# Reading a nanobody interface with TnpV

The starting design is a nanobody set against a helical surface of the TnpV protein from Desulfitobacteriaceae.

Target sequence, possibly a single domain: MKKHIADKKSGISYTRNGDYHISGLDSQKQEYEIRRFGREHLQYLKENQPMMYTEFLLSGRINAYLHEVDIKAMEMINRLVREYSLQQGVTEQLKAKNQMEWVGRMNNIRNAVEEVVRNEITS

Starting nanobody: EVQLVESGGGVVQPGGSLRLSCVASRIFSILLFVAWYRQTPGNQRDWLATIISGGNTTYADSVKGRFTVSRDNAKNTVYLQMNSLRPEDTALYYCRDLVKDYWGQGTLVTVSS

Numbering runs sequentially along each chain, without an antibody scheme. All structures and binding effects here are computed, not measured.

The binder's CDR1 rests on target L80, Y84, V116 and N119. CDR2 covers target Y84, Q87, Q88, A112 and V116, while framework W47 leans on target Q87. CDR3 meets target M76 and R79 and forms salt bridges from R96 to target E83 and from K100 to target E120.

Each mutant carries swaps in the binder and is compared with the running best, initially the starting design.

## Mutant 1

Q: L98 in CDR3 hydrogen-bonds through its backbone to target R79. How would L98→M change engagement with the target?

A: It is predicted to strengthen engagement, and this becomes the running best. M98 keeps the bond and adds packing against target L80 and E83, while binder I52 picks up target Y84. Methionine's longer, flexible chain probably reaches surface that leucine misses.

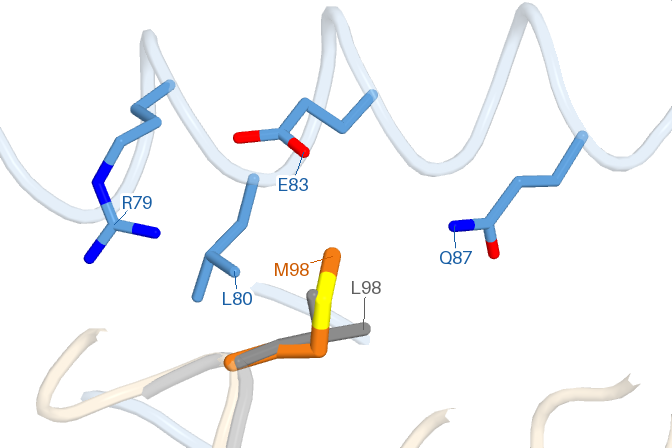
L98→M beside target R79, L80, E83 and Q87, with the old side chain gray, the new one orange and target residues blue. Only one of the repeated predictions is pictured each time, with dashes for its possible hydrogen bonds; only those that persist from model to model count as bonds in the text.

## Mutant 2

Q: F33 in CDR1 touches target L80, Y84 and V116; in CDR2, I52 touches target Y84 and T58 target Q88. Does F33→M + I52→L + T58→N reduce binding?

A: No, predicted binding increases, and all three swaps carry forward. M33 and binder L32 release target V116, but L52 spans target Y84, A112 and V116. N58 hydrogen-bonds to target Y84, and binder W47 to target Q87. A closer fit around the tyrosine may explain the gain, though no single swap can be credited.

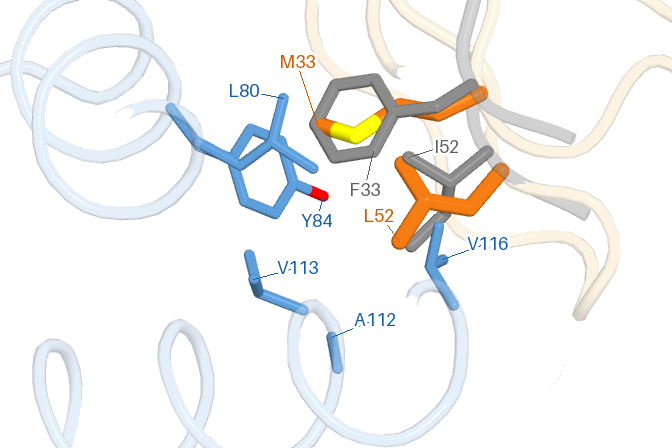
F33→M and I52→L near target L80, Y84, A112 and V116.

## Mutant 3

Q: L32 in CDR1 contacts target N119 and E120. In CDR2, N56 grazes target Y84 and A112, and N58 bonds to target Y84. Does L32→V + N56→R + N58→R weaken the interaction?

A: Yes, the modelled interaction weakens greatly. V32 contacts target V116 instead, R56 stays peripheral, and R58 moves its hydrogen bond to target Q88. Binder L52 loses target A112. These changes single out no cause.

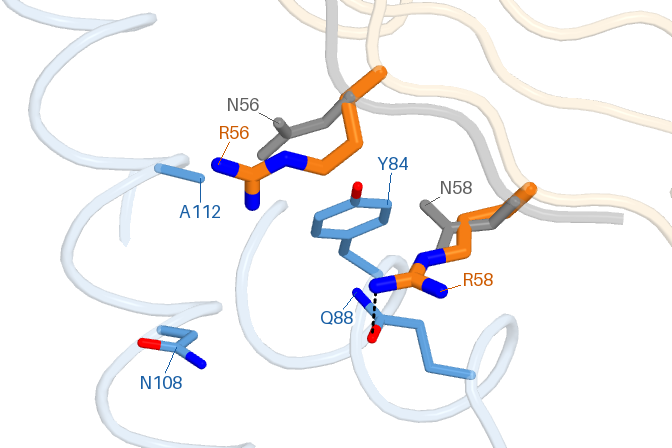
N56→R and N58→R near target Y84, Q88, N108 and A112.

## Mutant 4

Q: A35 in CDR1 brushes target Q87, and N56 skims target Y84 and A112. V99 in CDR3 packs against target M76 and E120, its backbone bonding to target R79. Is A35→S + N56→M + V99→E expected to increase affinity?

A: No, a large decrease is expected, and no reliable binding position emerges. A carboxylate beside target M76 and E120 could be poorly accommodated and repelled, but the other swaps may contribute.

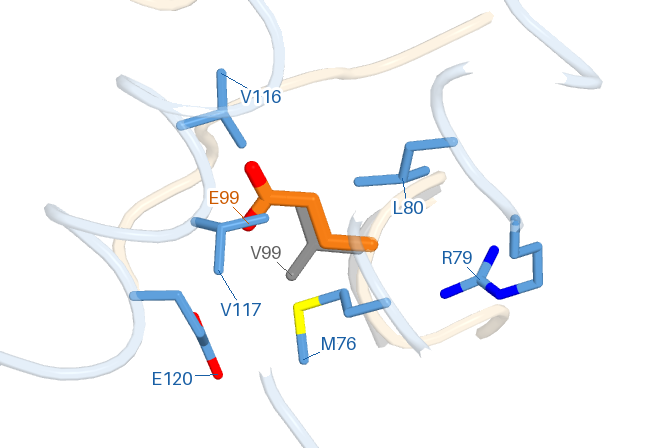
V99→E laid onto the earlier pose, near target M76, R79 and E120.

## Mutant 5

Q: L32 meets target N119 and E120, N56 grazes target Y84 and A112, and V99 contacts target M76, R79 and E120. Could L32→I + N56→W + V99→E weaken the interaction?

A: Yes, it is predicted to weaken sharply, leaving the binder's placement uncertain. The glutamate shared with mutant 4 is a suspect, though never tested alone.

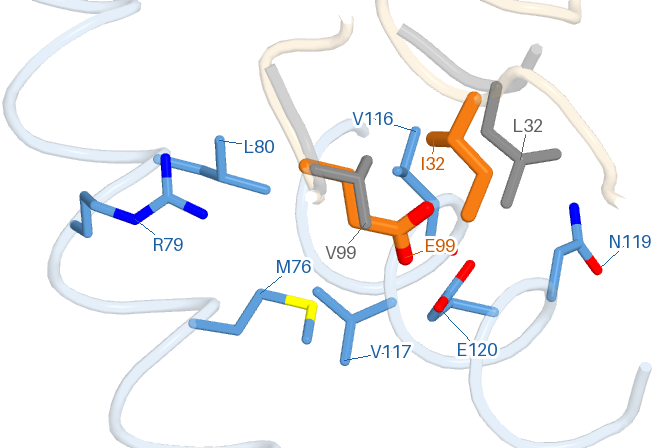
V99→E and L32→I laid onto the earlier pose, near target M76, V116, N119 and E120.

## Mutant 6

Q: L52 in CDR2 lies across target Y84, A112 and V116. How would L52→N change engagement?

A: Predicted engagement weakens. N52 hydrogen-bonds to target Y84 but gives up the packing. Binder M33 loses target L80, and W47 and N58 lose hydrogen bonds, despite new CDR3 contacts. A small polar amide probably suits this greasy patch less well than leucine.

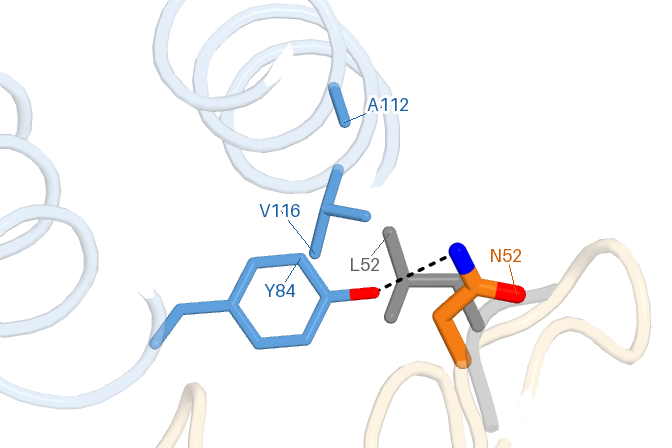
L52→N beside target Y84, A112 and V116.

## Mutant 7

Q: N58 packs against target Y84 and Q88 and hydrogen-bonds to the former. Does N58→R reduce binding?

A: No, predicted binding holds, and the running best stands. R58 keeps the packing, loses the bond and approaches the like charge of target R105. The bond seems dispensable, and this swap alone does not explain mutant 3.

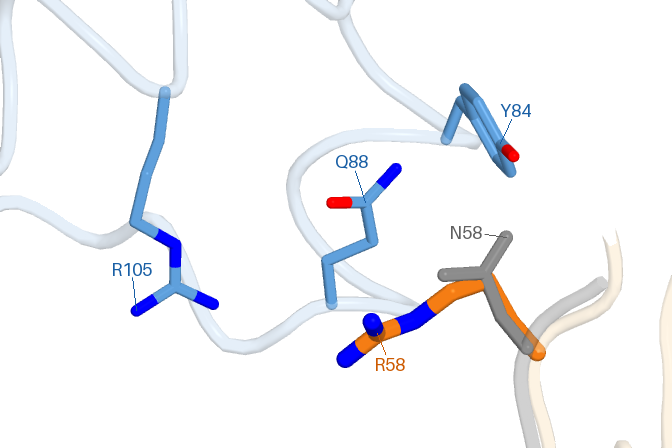
N58→R beside target Y84, Q88 and R105.

## Mutant 8

Q: L32 rests against target N119 and E120. Does L32→H weaken the interaction?

A: No, the modelled interaction is essentially unaffected. H32 touches the same residues, whose polar character plausibly accommodates histidine as readily as leucine.

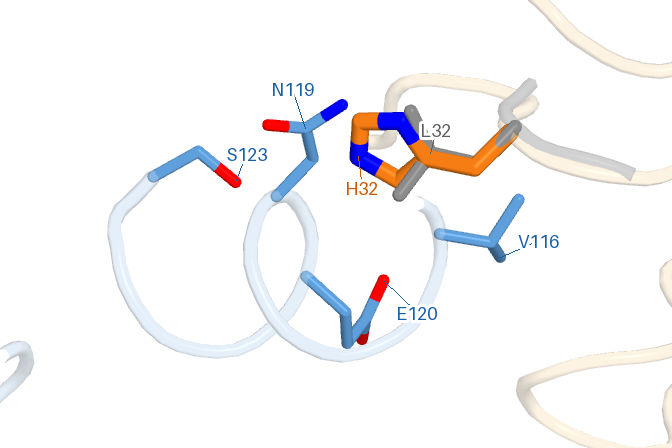
L32→H near target V116, N119, E120 and S123.

## Mutant 9

Q: D101 in CDR3 makes only glancing contact with target R79. Is D101→N expected to increase affinity?

A: No, little change is expected. N101 stays just as marginal, suggesting that the negative charge contributes little.

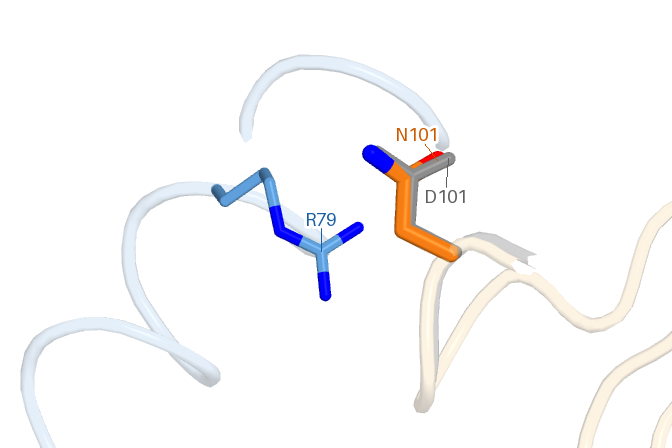
D101→N beside target R79.

## Mutant 10

Q: D101 sits at the edge of contact with target R79. Could D101→G weaken the interaction?

A: Yes, a large weakening is predicted. The binder shifts, G101 has no consistent target contact, and binder M98 loses target L80. Since asparagine is tolerated, glycine's flexibility may be unsettling the loop.

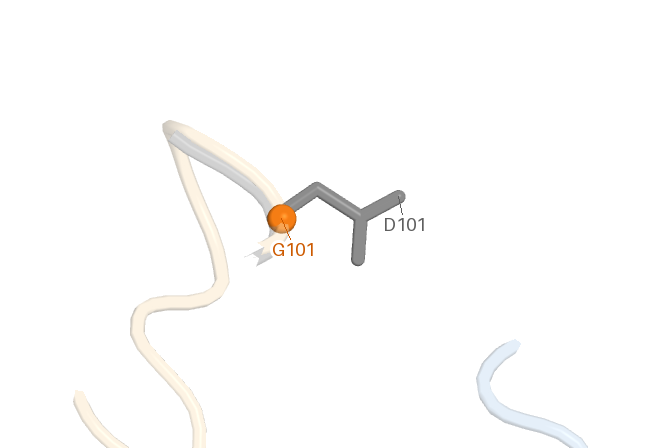
D101→G with the old binder laid onto the new pose and no target residue near enough to draw.

## Mutant 11

Q: N56 in CDR2 lightly brushes target Y84 and A112. How would N56→Y change engagement?

A: Predicted engagement stays about the same. Y56 only skims target Y84, so the ring apparently finds little to pack against.

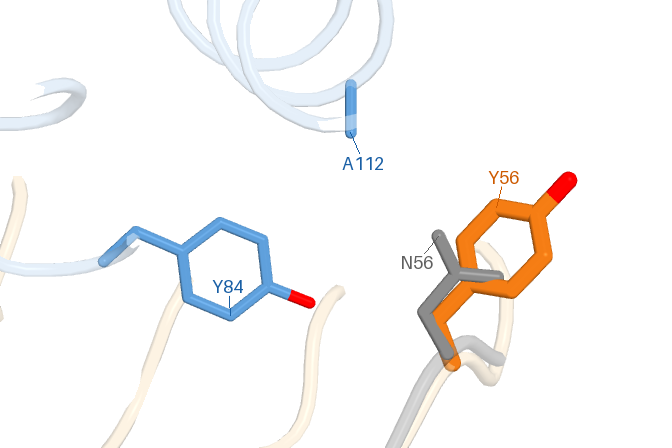
N56→Y near target Y84 and A112.

## Mutant 12

Q: A35 grazes target Q87, L52 covers target Y84, A112 and V116, and S53 in CDR2 grazes target N119. Does A35→D + L52→F + S53→D reduce binding?

A: Yes, predicted binding falls steeply, with no dependable pose. Burying an acid or crowding the leucine's site could be responsible, but the effects cannot be separated.

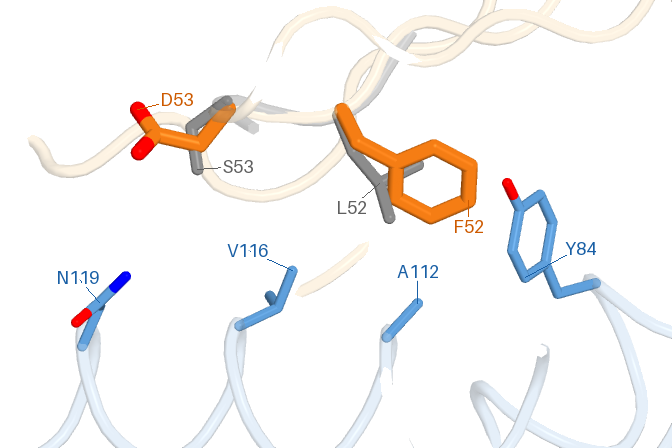
L52→F and S53→D laid onto the earlier pose, near target Y84, A112, V116 and N119.

## Mutant 13

Q: N58 bonds to target Y84 and also leans on target Q88. Does N58→I weaken the interaction?

A: No, the computed interaction is much the same. I58 packs against target Y84, Q87 and Q88 without a hydrogen bond, again suggesting that packing suffices here.

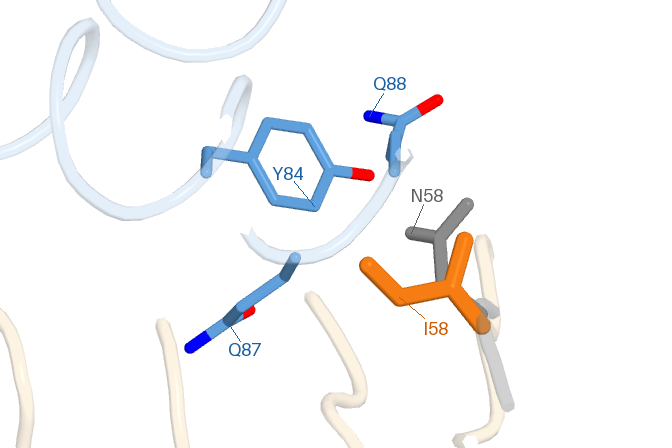
N58→I beside target Y84, Q87 and Q88.

## Mutant 14

Q: L52 bridges target Y84, A112 and V116. Is L52→H expected to increase affinity?

A: No, a decrease is expected. H52 retains only target V116. Despite gains elsewhere, binder M33 loses target L80, W47 its hydrogen bond, and N58 its packing on target Y84. A flat, polar ring seems a poor substitute for leucine.

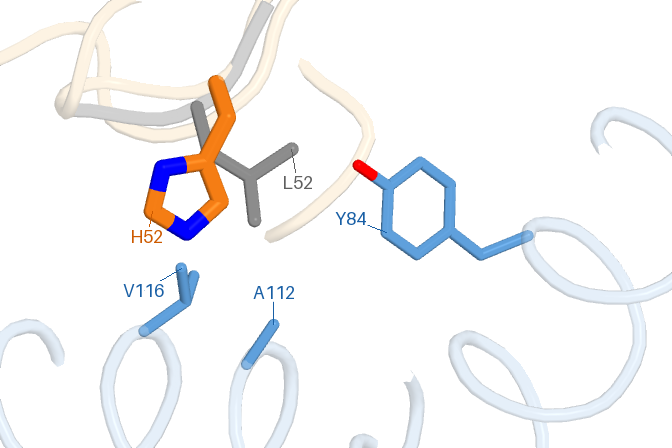
L52→H beside target Y84, A112 and V116.

## Mutant 15

Q: L52 occupies the patch formed by target Y84, A112 and V116. Could L52→W weaken the interaction?

A: Yes, it is predicted to weaken. W52 keeps all three partners and hydrogen-bonds to target Y84, and CDR3 gains contacts, although binder N58 loses target Q88. The contacts do not readily explain the decline; the bulky ring may fit awkwardly.

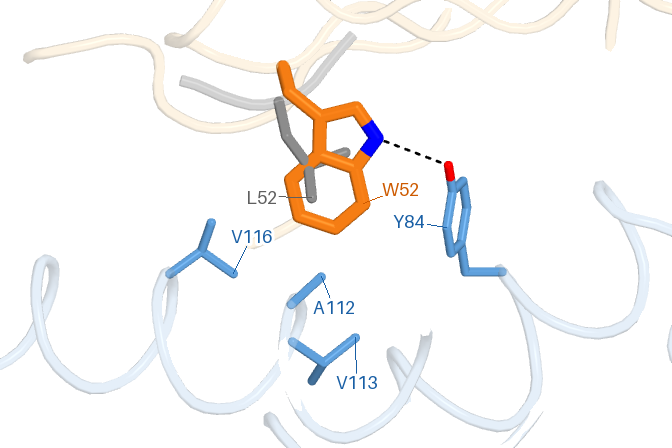
L52→W beside target Y84, A112, V113 and V116.

## Mutant 16

Q: L32 packs against target N119 and E120. How would L32→I change engagement?

A: Predicted engagement is about unchanged. I32 keeps both partners and, with binder M33, gains target V116, while binder L52 loses target A112. These changes may offset each other.

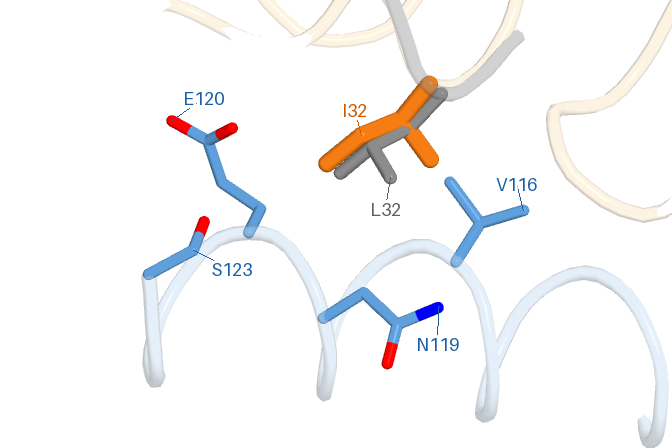
L32→I near target V116, N119, E120 and S123.

## Mutant 17

Q: N56 skims target Y84 and A112. M98 packs against target L80, E83 and Q87, V99 against target M76 and E120, and both backbones bond to target R79. Does N56→S + M98→N + V99→D reduce binding?

A: Yes, predicted binding drops sharply, and the binder cannot be placed reliably. Shortening M98 and putting an acid near target E120 plausibly undermine CDR3, though neither is tested alone.

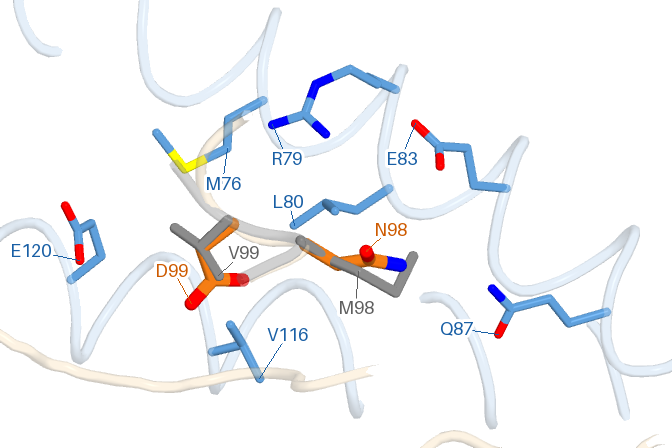
M98→N and V99→D laid onto the earlier pose, near target M76, R79, L80, E83 and E120.

## The resulting design

Mutant 2 is the overall best, carrying F33→M + I52→L + T58→N + L98→M. It is predicted to bind far better than the start, with a confidently modelled interface.

Final nanobody: EVQLVESGGGVVQPGGSLRLSCVASRIFSILLMVAWYRQTPGNQRDWLATILSGGNTNYADSVKGRFTVSRDNAKNTVYLQMNSLRPEDTALYYCRDMVKDYWGQGTLVTVSS

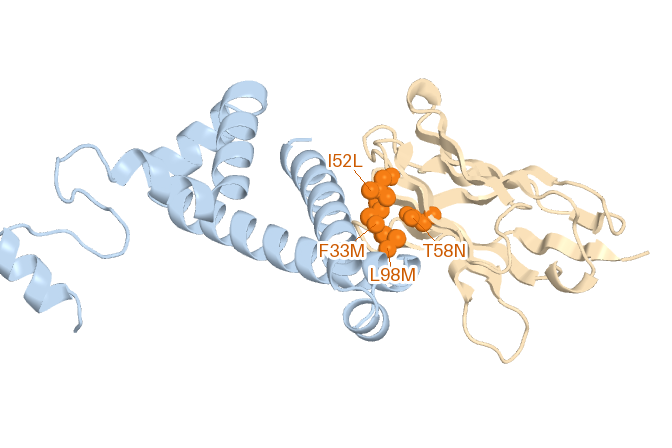
The final complex, with the target pale blue, the binder pale orange and side chains that differ from the start as orange spheres.

## What this target wants

The predictions favor flexible, nonpolar side chains at the centre. Binder M98 covers target L80, E83 and Q87, and M33 meets target L80 and Y84. Leucine at binder position 52 suits target Y84, A112 and V116 better than asparagine, histidine or tryptophan.

The favored design also keeps binder V99 against target M76 and E120, backbone bonds from CDR3 to target R79, hydrogen bonds from W47 and T50 to target Q87, and salt bridges from R96 and K100 to target E83 and E120.

The binder's edges allow more choice: histidine or isoleucine at 32, tyrosine at 56, arginine or isoleucine at 58 and asparagine at 101 are each tolerated without predicted gain. The predictions argue against glycine at 101 and, less firmly, against acids at 99, which appear only alongside other swaps.